Designing an antibody Fv against cytidine deaminase

The target is a bacterial cytidine deaminase: MLINDKVLLQMANDARKNAYCPYSKFPVGAALLCSDGAVFTGVNVENAVNGLSICAERTAIFKAISEGHHDFVKLAVSCASDACRPCGACRQVIFEHAPEIEILMGNPDGSFVRTTIRDLLPEAFERPG

The starting antibody, numbered sequentially along each chain: VH: EVQLVESGGGLVQPGGSLRLSCAASGFTFSDYYMHWVRQAPGKGLEWVASIDPDDGSTSYADSVKGRFTISADTSKNTAYLQMNSLRAEDTAVYYCARYDYTPPSPGVYTVGLAYWGQGTLVTVSS VL: DIQMTQSPSSLSASVGDRVTITCRASQSIGYSLAWYQQKPGKAPKLLIYSVSYLHSGVPSRFSGSRSGTDFTLTISSLQPEDFATYYCQQNHPNTMTFGQGTKVEIK

Computed backbone of the complex, before any changes:
Amino acid sequence: MLINDKVLLQMANDARKNAYCPYSKFPVGAALLCSDGAVFTGVNVENAVNGLSICAERTAIFKAISEGHHDFVKLAVSCASDACRPCGACRQVIFEHAPEIEILMGNPDGSFVRTTIRDLLPEAFERPG
Amino acid sequence: EVQLVESGGGLVQPGGSLRLSCAASGFTFSDYYMHWVRQAPGKGLEWVASIDPDDGSTSYADSVKGRFTISADTSKNTAYLQMNSLRAEDTAVYYCARYDYTPPSPGVYTVGLAYWGQGTLVTVSS
Amino acid sequence: DIQMTQSPSSLSASVGDRVTITCRASQSIGYSLAWYQQKPGKAPKLLIYSVSYLHSGVPSRFSGSRSGTDFTLTISSLQPEDFATYYCQQNHPNTMTFGQGTKVEIK
Repeated sequence: MLINDKVLLQMANDARKNAYCPYSKFPVGAALLCSDGAVFTGVNVENAVNGLSICAERTAIFKAISEGHHDFVKLAVSCASDACRPCGACRQVIFEHAPEIEILMGNPDGSFVRTTIRDLLPEAFERPG
Repeated sequence: EVQLVESGGGLVQPGGSLRLSCAASGFTFSDYYMHWVRQAPGKGLEWVASIDPDDGSTSYADSVKGRFTISADTSKNTAYLQMNSLRAEDTAVYYCARYDYTPPSPGVYTVGLAYWGQGTLVTVSS
Repeated sequence: DIQMTQSPSSLSASVGDRVTITCRASQSIGYSLAWYQQKPGKAPKLLIYSVSYLHSGVPSRFSGSRSGTDFTLTISSLQPEDFATYYCQQNHPNTMTFGQGTKVEIK
């Protein structure tokens, strides 16, 4: 009831203009909605060593956590592809911090496909206990 | 520049119906949830209903479910509250209200109910 | 449903006093808590959002804090214009709940 899905996706889209993606040339933006109405944006920040690259979803989540926010309700992702999907590593990070989160996978025209992290990462890894 | 103006309040008999309007200006109407909050004379604030004008999704307080209907007309930048089967306990000032967004570093924050209309009085009495 | 229990329901204070108003949530709401001031015949005015952030134009004598599910509004030095009713509000997840209000009266 705080920020509607259209506005959240637009925040993700606006953020992707700041992406650092010289290797893929594929800018991705994310917008993470917290339960108190706070929104943290993220963009992909690439590195010449691929393992050091950080996706938009992770930059948003890590920013929010570093600012003391841990209760995440919804995540919008924007890129040039239809139904912009988190990568597998990002799905695991999303699941770790928000296993019930809804995800808006943006289309280039501003529409989106709605899903959950559980649908994107079935049988996700969890430590015992 | 943001303005919310309620109208349609008045005196109505129990069991009657009334339609409230909230005319909005100074912002993109479809970008924001619209909320109705009421206050009975001498009492506290009670949330009534909310609508997302973009996708039409709605939420209602238990006290009004089945009797009240919130709607929005984006071509007129107006939210409506249709109140049916009115009871004496529905007597209140009805406000429409909207959240704001503000960019504190490093994120964007939803700033509570920052915008309120002046309210419109509904009196349910025989 | 999340219940917001506000206390006290009223208080009398003098100009210059430190005033503290408490809200307790019936379950965890994180930082989803705002405070409003309302004067007779007027719409509520937003004071504080997300527990501790002052809305634009709100004097620095107002502050908010959280300890678990207990939330506190503090007025460090009460001014004549602060005599009003104060409400806390939560909006998690798809509902809003207000506290019943605290009336602050001049002694």

Every structure and binding effect described here is a computational prediction rather than a measurement.

Does a variant with heavy-chain D31N, Y33M and Y99F and light-chain S32E retain less affinity than the starting design? Yes, it is predicted to retain far less. In the original CDR-H1, D31 forms a salt bridge with target K6, and Y33 lies against target residues M1 through N4. Losing that charge and ring may be costly, but the variant has no reliable pose to examine. The starting design remains the current lead.

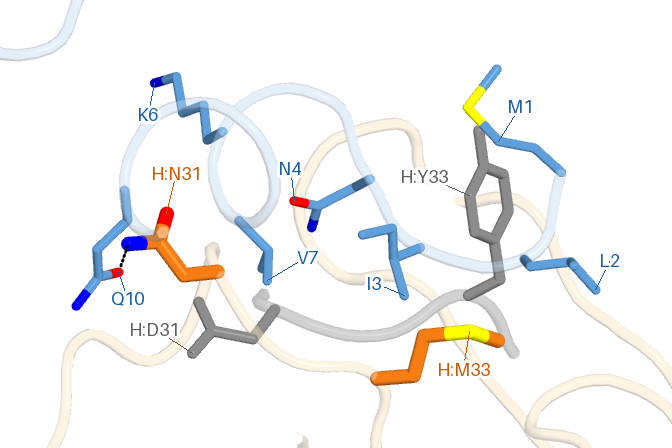
Heavy-chain D31N and Y33M near target M1 through N4 and K6, with old side chains gray, new ones orange and target residues blue. These views use one predicted model apiece and draw its polar contacts as dashes; the text counts only contacts that most of the models share.

Do heavy-chain S30T and P104I with light-chain P93G confer improved recognition? Yes, predicted recognition improves, and all three are kept. In CDR-L3, G93 gains a backbone hydrogen bond with target S35, perhaps because glycine offers flexibility and an amide hydrogen that proline lacks. Heavy-chain T30 preserves the bonds to target N4 and K6, while I104 makes no lasting contact.

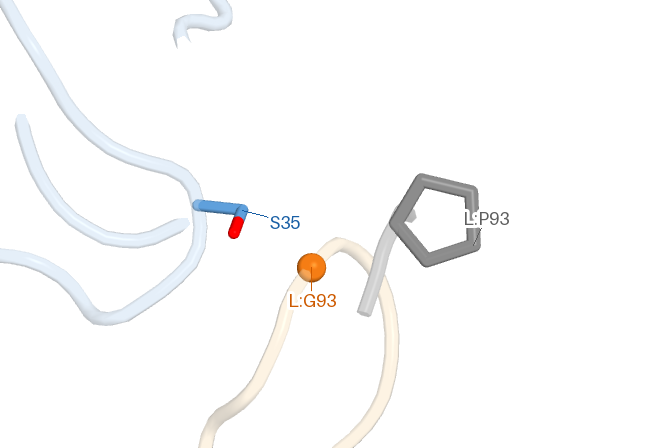
Light-chain P93G beside target S35.

Is the combination of heavy-chain D31G, Y33E, S59I and Y109N neutral for binding? No, it is predicted to be highly detrimental and is dropped. Besides altering CDR-H1, it removes the CDR-H3 ring of Y109, which rests on target M11 and V39. The resulting complex is too uncertain to show which loss matters.

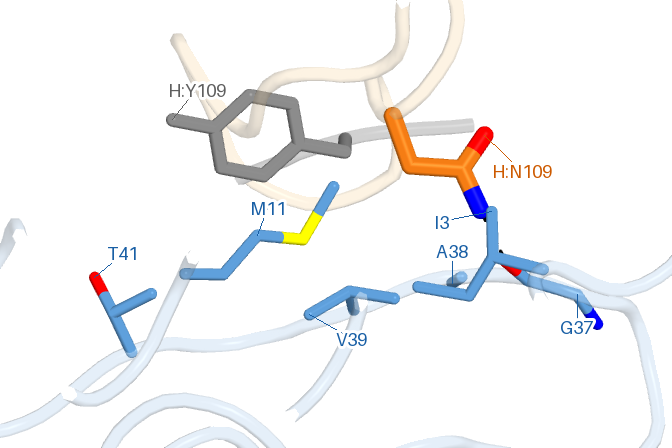
Heavy-chain Y109N near target M11 and V39.

Could light-chain H92Y and N94G give the target a stronger partner? Yes, a stronger one is predicted, and it becomes the current lead. In CDR-L3, Y92 still sits against target S35 and D36 but trades a hydrogen bond to S35 for one to D71, plausibly through tyrosine's longer reach. Neighbouring G94 only grazes the target.

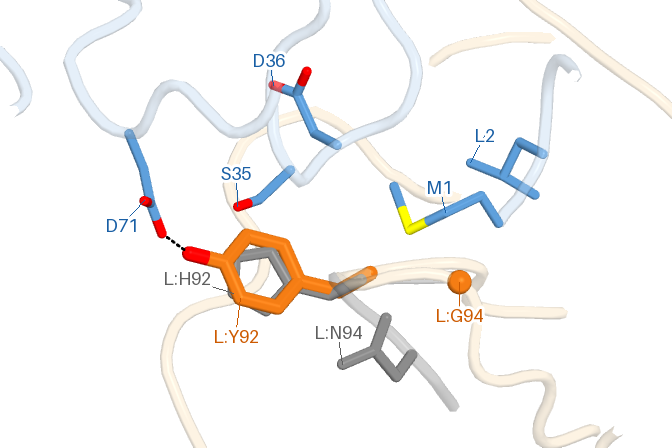
Light-chain H92Y and N94G near target S35, D36 and D71.

Does adding heavy-chain M34I, V108T and G112A and light-chain Y31N leave less affinity? No, predicted affinity rises, and all four carry forward. In CDR-H3, T108 meets target F40 as valine did, while heavy-chain I34 and A112 have no steady target partner. Light-chain position 31 gives up its packing against target H69, and heavy-chain H35 and W47 regain contact with target M1. These contacts do not single out a cause.

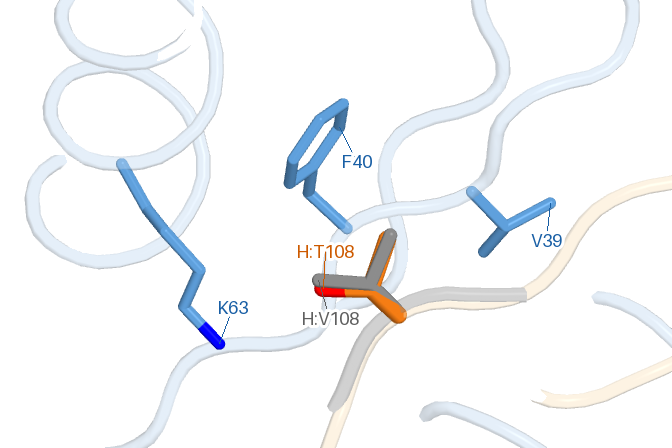
Heavy-chain V108T near target V39, F40 and K63.

Do heavy-chain D31E and Y109N with light-chain S32T improve recognition? No, modelled recognition worsens sharply, and the current lead stands. Heavy-chain E31 keeps the charge yet loses the salt bridge to target K6, suggesting that length matters too. In CDR-H3, N109 loses the packing and backbone bond with target V39, and G107 lets go of target T41. Tyrosine may help hold this loop against the target's strand.

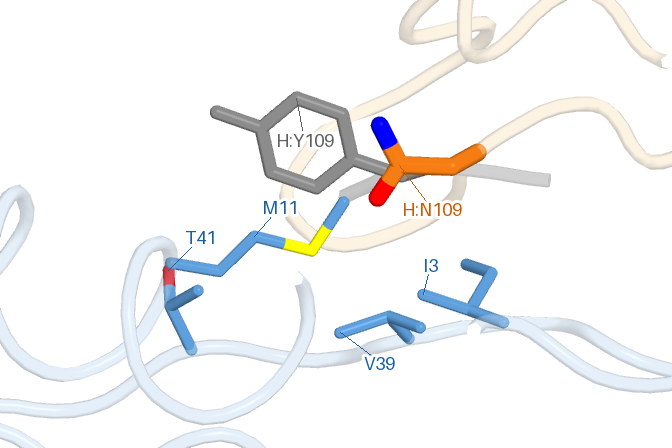
Heavy-chain Y109N among target I3, M11, V39 and T41.

Are heavy-chain D31S, Y99A and G107W with light-chain Y92P a neutral change? No, their computed effect is severely detrimental, so none is kept. No trustworthy pose emerges. In the current lead, the backbone of heavy-chain G107 pairs with target T41, a close approach that tryptophan could obstruct.

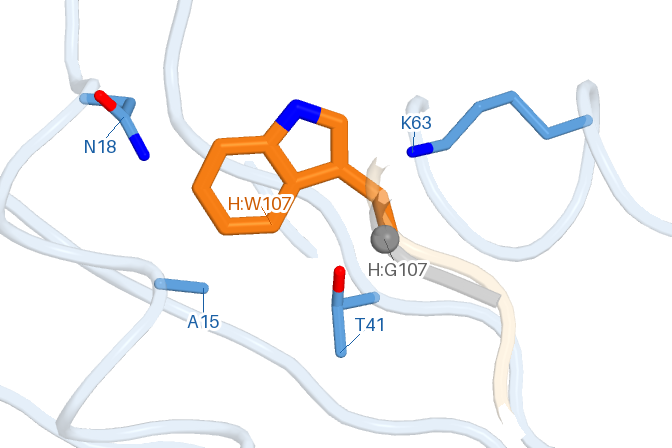
Heavy-chain G107W near target A15, N18, T41 and K63.

Would heavy-chain Y32N, S50F and S59Y with light-chain N91R make a stronger partner? No, a much weaker one is predicted, and it is discarded. Heavy-chain S50 in CDR-H2 and light-chain N91 in CDR-L3 adjoin target M1 and L2, respectively. Extra bulk and charge may fit poorly around these hydrophobic residues, though the new contacts cannot be established.

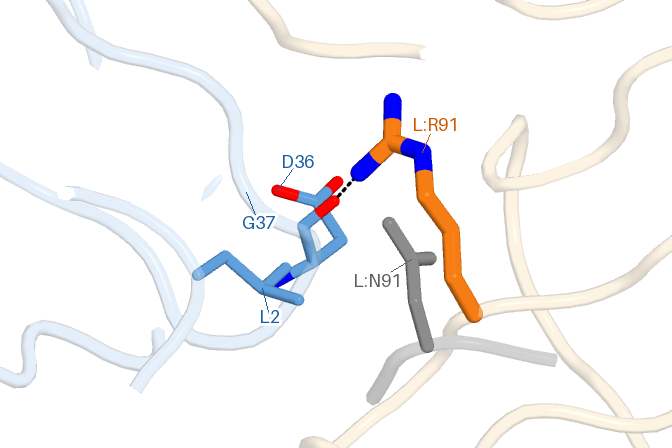
Light-chain N91R near target L2, D36 and G37.

Does a variant with heavy-chain D31P, S50K and D55F and light-chain Y92L retain less affinity? Yes, far less by prediction, so the current lead stays. Replacing heavy-chain D55 removes a possible repulsion from target D5, but the side chains that bond to target K6 and D71 disappear too. Without a dependable pose, these effects cannot be separated.

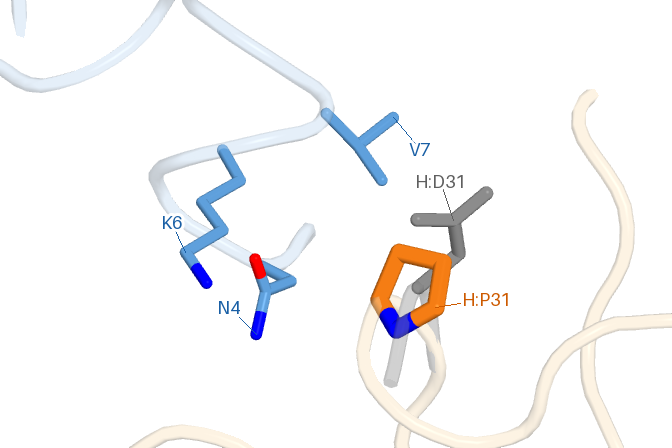
Heavy-chain D31P beside target N4, K6 and V7.

Do heavy-chain D52R and T108Y with light-chain N91Y confer better recognition? No, predicted recognition is much worse, and the set is dropped. In CDR-H2, R52 gains a salt bridge to target D5 but loses aspartate's hydrogen bond to N4 and approaches the target's positive K74 and R114. Heavy-chain D31 and Y33 also lose contacts with target N4. Both new tyrosines touch more of the target, apparently without compensating.

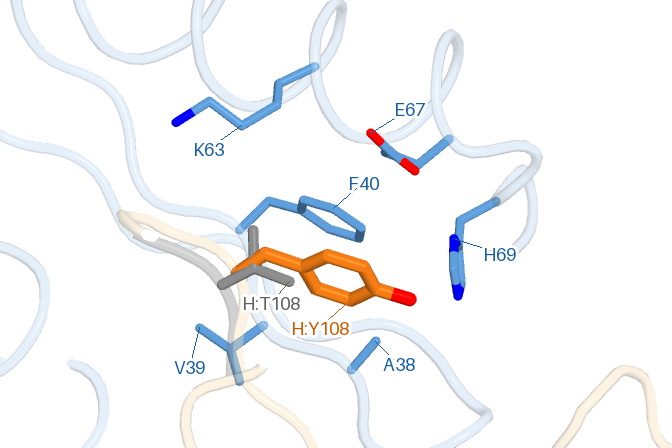
Heavy-chain T108Y near target F40, E67 and H69.

Is it neutral to introduce heavy-chain T30V, Y33W, Y99F and G107Y? No, computed binding suffers greatly, and none carries forward. V30 lacks the hydroxyl that bonded to target K6. In CDR-H3, Y107 keeps only part of the bonding to target T41, and Y109 stops packing against target V39. A new bond from W33 to the backbone of target L2 does not rescue the set.

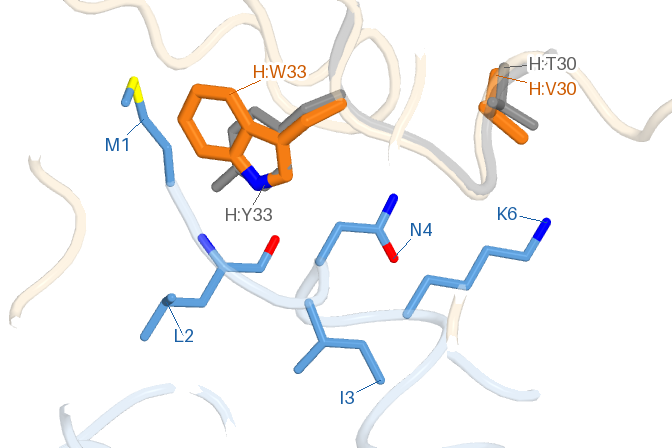
Heavy-chain Y33W and T30V near target M1 through N4 and K6.

Might heavy-chain D100K and Y101I with light-chain H55Y and N91I give a stronger partner? Yes, it is modelled as stronger and becomes the current lead. Light-chain I91 replaces a polar amide with hydrocarbon against target L2, plausibly a better match. In CDR-H3, I101 keeps contact with target I3 and M11 but releases V7. The other two substitutions make no steady target contact, though indirect contributions remain possible.

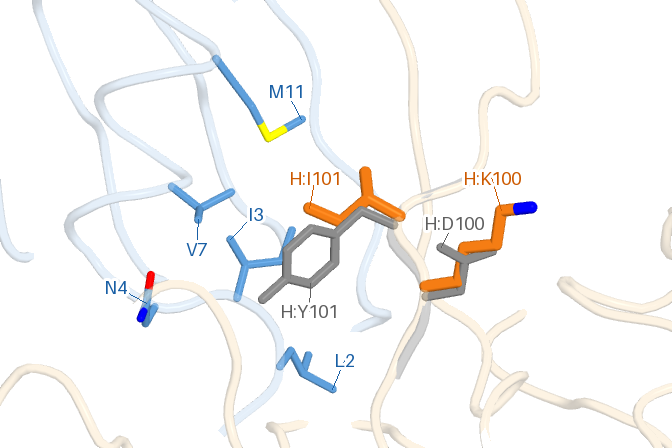
Heavy-chain Y101I and D100K near target I3, V7 and M11.

Do heavy-chain Y32E, Y33G and T108L with light-chain Y92R leave less affinity? Yes, expected affinity falls steeply, and the current lead is unchanged. Heavy-chain G33 loses all of tyrosine's packing along target M1 through N4, a likely contributor. Light-chain R92 forms a salt bridge with target D71, so an attractive new contact can accompany a poorer design.

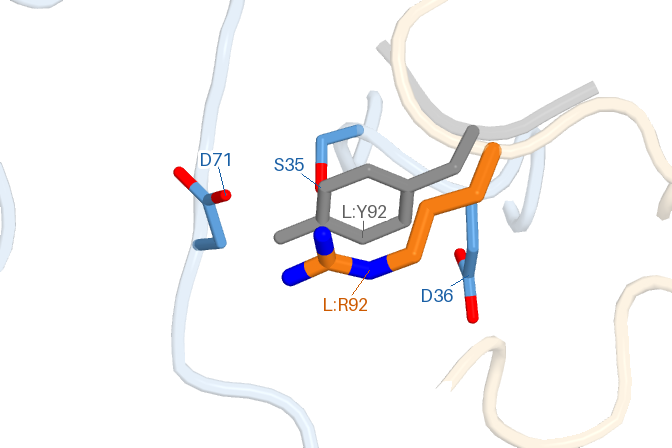
Light-chain Y92R beside target S35, D36 and D71.

Does recognition improve with heavy-chain D31V, D52F, D54P and G107A? No, it is predicted to worsen greatly, and the set is rejected. This trial removes the aspartates facing target N4 and K6 and adds a methyl group where CDR-H3 meets target T41. Either could hurt, but the variant cannot be placed with confidence.

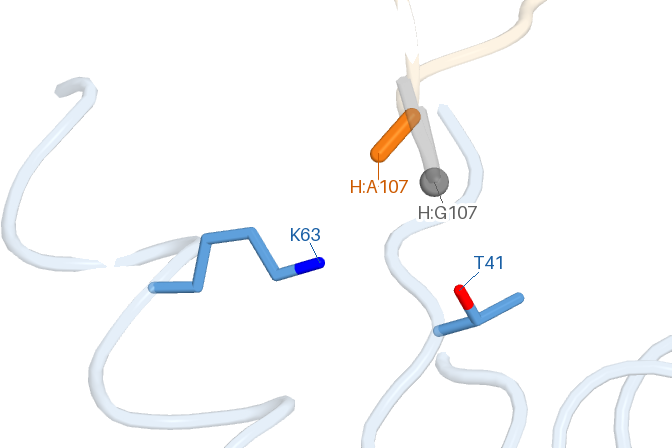
Heavy-chain G107A near target T41 and K63, with the variant laid onto the earlier design's pose.

Are heavy-chain Y99I and P103E with light-chain V51I and M96I neutral for binding? No, they are predicted to be beneficial, and all are kept. I99 in CDR-H3 maintains contact with target L2, and I96 in CDR-L3 now joins it, whereas methionine only brushed target M1. Heavy-chain Y33 also gains a bond to the backbone of M1. A snugger hydrophobic pocket may explain the gain, as the other two substitutions lack steady contacts.

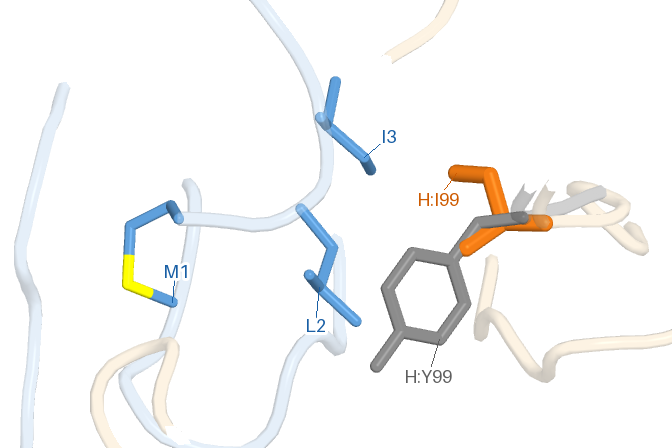
Heavy-chain Y99I beside target M1, L2 and I3.

Could heavy-chain P53T and light-chain S32G give the target a stronger partner? No, the prediction is a roughly equivalent one, so the current lead stays. Position 53 in CDR-H2 has no stable target contact either way. In CDR-L1, G32 largely gives up serine's packing against target D36, suggesting that this contact is dispensable.

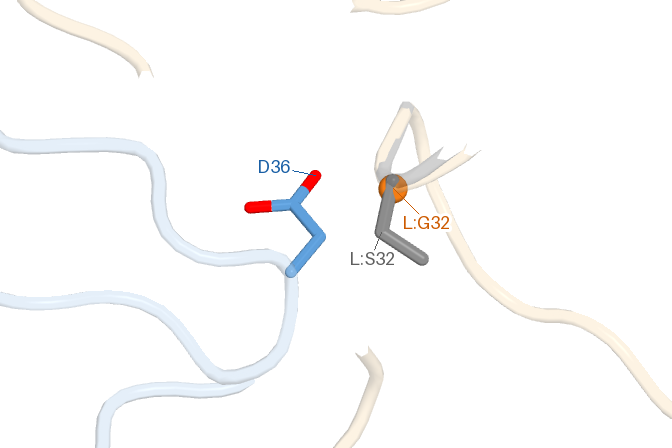
Light-chain S32G beside target D36.

The best design overall, predicted to bind far better than the start and with a confidently modelled interface, is: VH: EVQLVESGGGLVQPGGSLRLSCAASGFTFTDYYIHWVRQAPGKGLEWVASIDPDDGSTSYADSVKGRFTISADTSKNTAYLQMNSLRAEDTAVYYCARIKITEISPGTYTVALAYWGQGTLVTVSS VL: DIQMTQSPSSLSASVGDRVTITCRASQSIGNSLAWYQQKPGKAPKLLIYSISYLYSGVPSRFSGSRSGTDFTLTISSLQPEDFATYYCQQIYGGTITFGQGTKVEIK

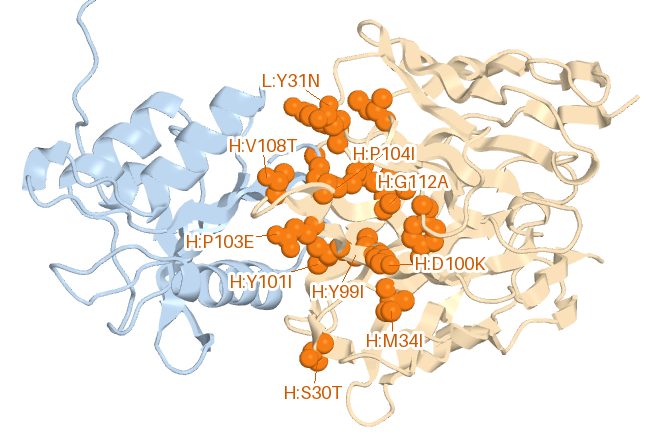
The final complex, with the target pale blue, the binder pale orange and side chains that differ from the start as orange spheres.

What, then, does this target want? Because substitutions always come in groups, each preference is an inference. At the target's N-terminus, the predictions favor tyrosine at heavy-chain 33 along M1 through N4, and isoleucines at heavy-chain 99 and light-chain 91 and 96 around L2. Hydrophobic heavy-chain I101 and V111 cover target I3. For target N4 and K6, they favor a small hydroxyl side chain at heavy-chain 30 and aspartates at 31, 52 and 54.

Along the target strand from V39 to T41, they favor backbone pairing through heavy-chain G107 and Y109, with the ring resting on target M11. Light-chain Y92 and G93 supply hydrogen bonds to target D71 and S35.

The predictions argue against replacing heavy-chain D31, Y33, D52 or Y109, adding any side chain at heavy-chain 107, or putting aromatic or long charged residues at heavy-chain 50 or light-chain 91. Every variant carrying such a substitution is computed to bind far worse.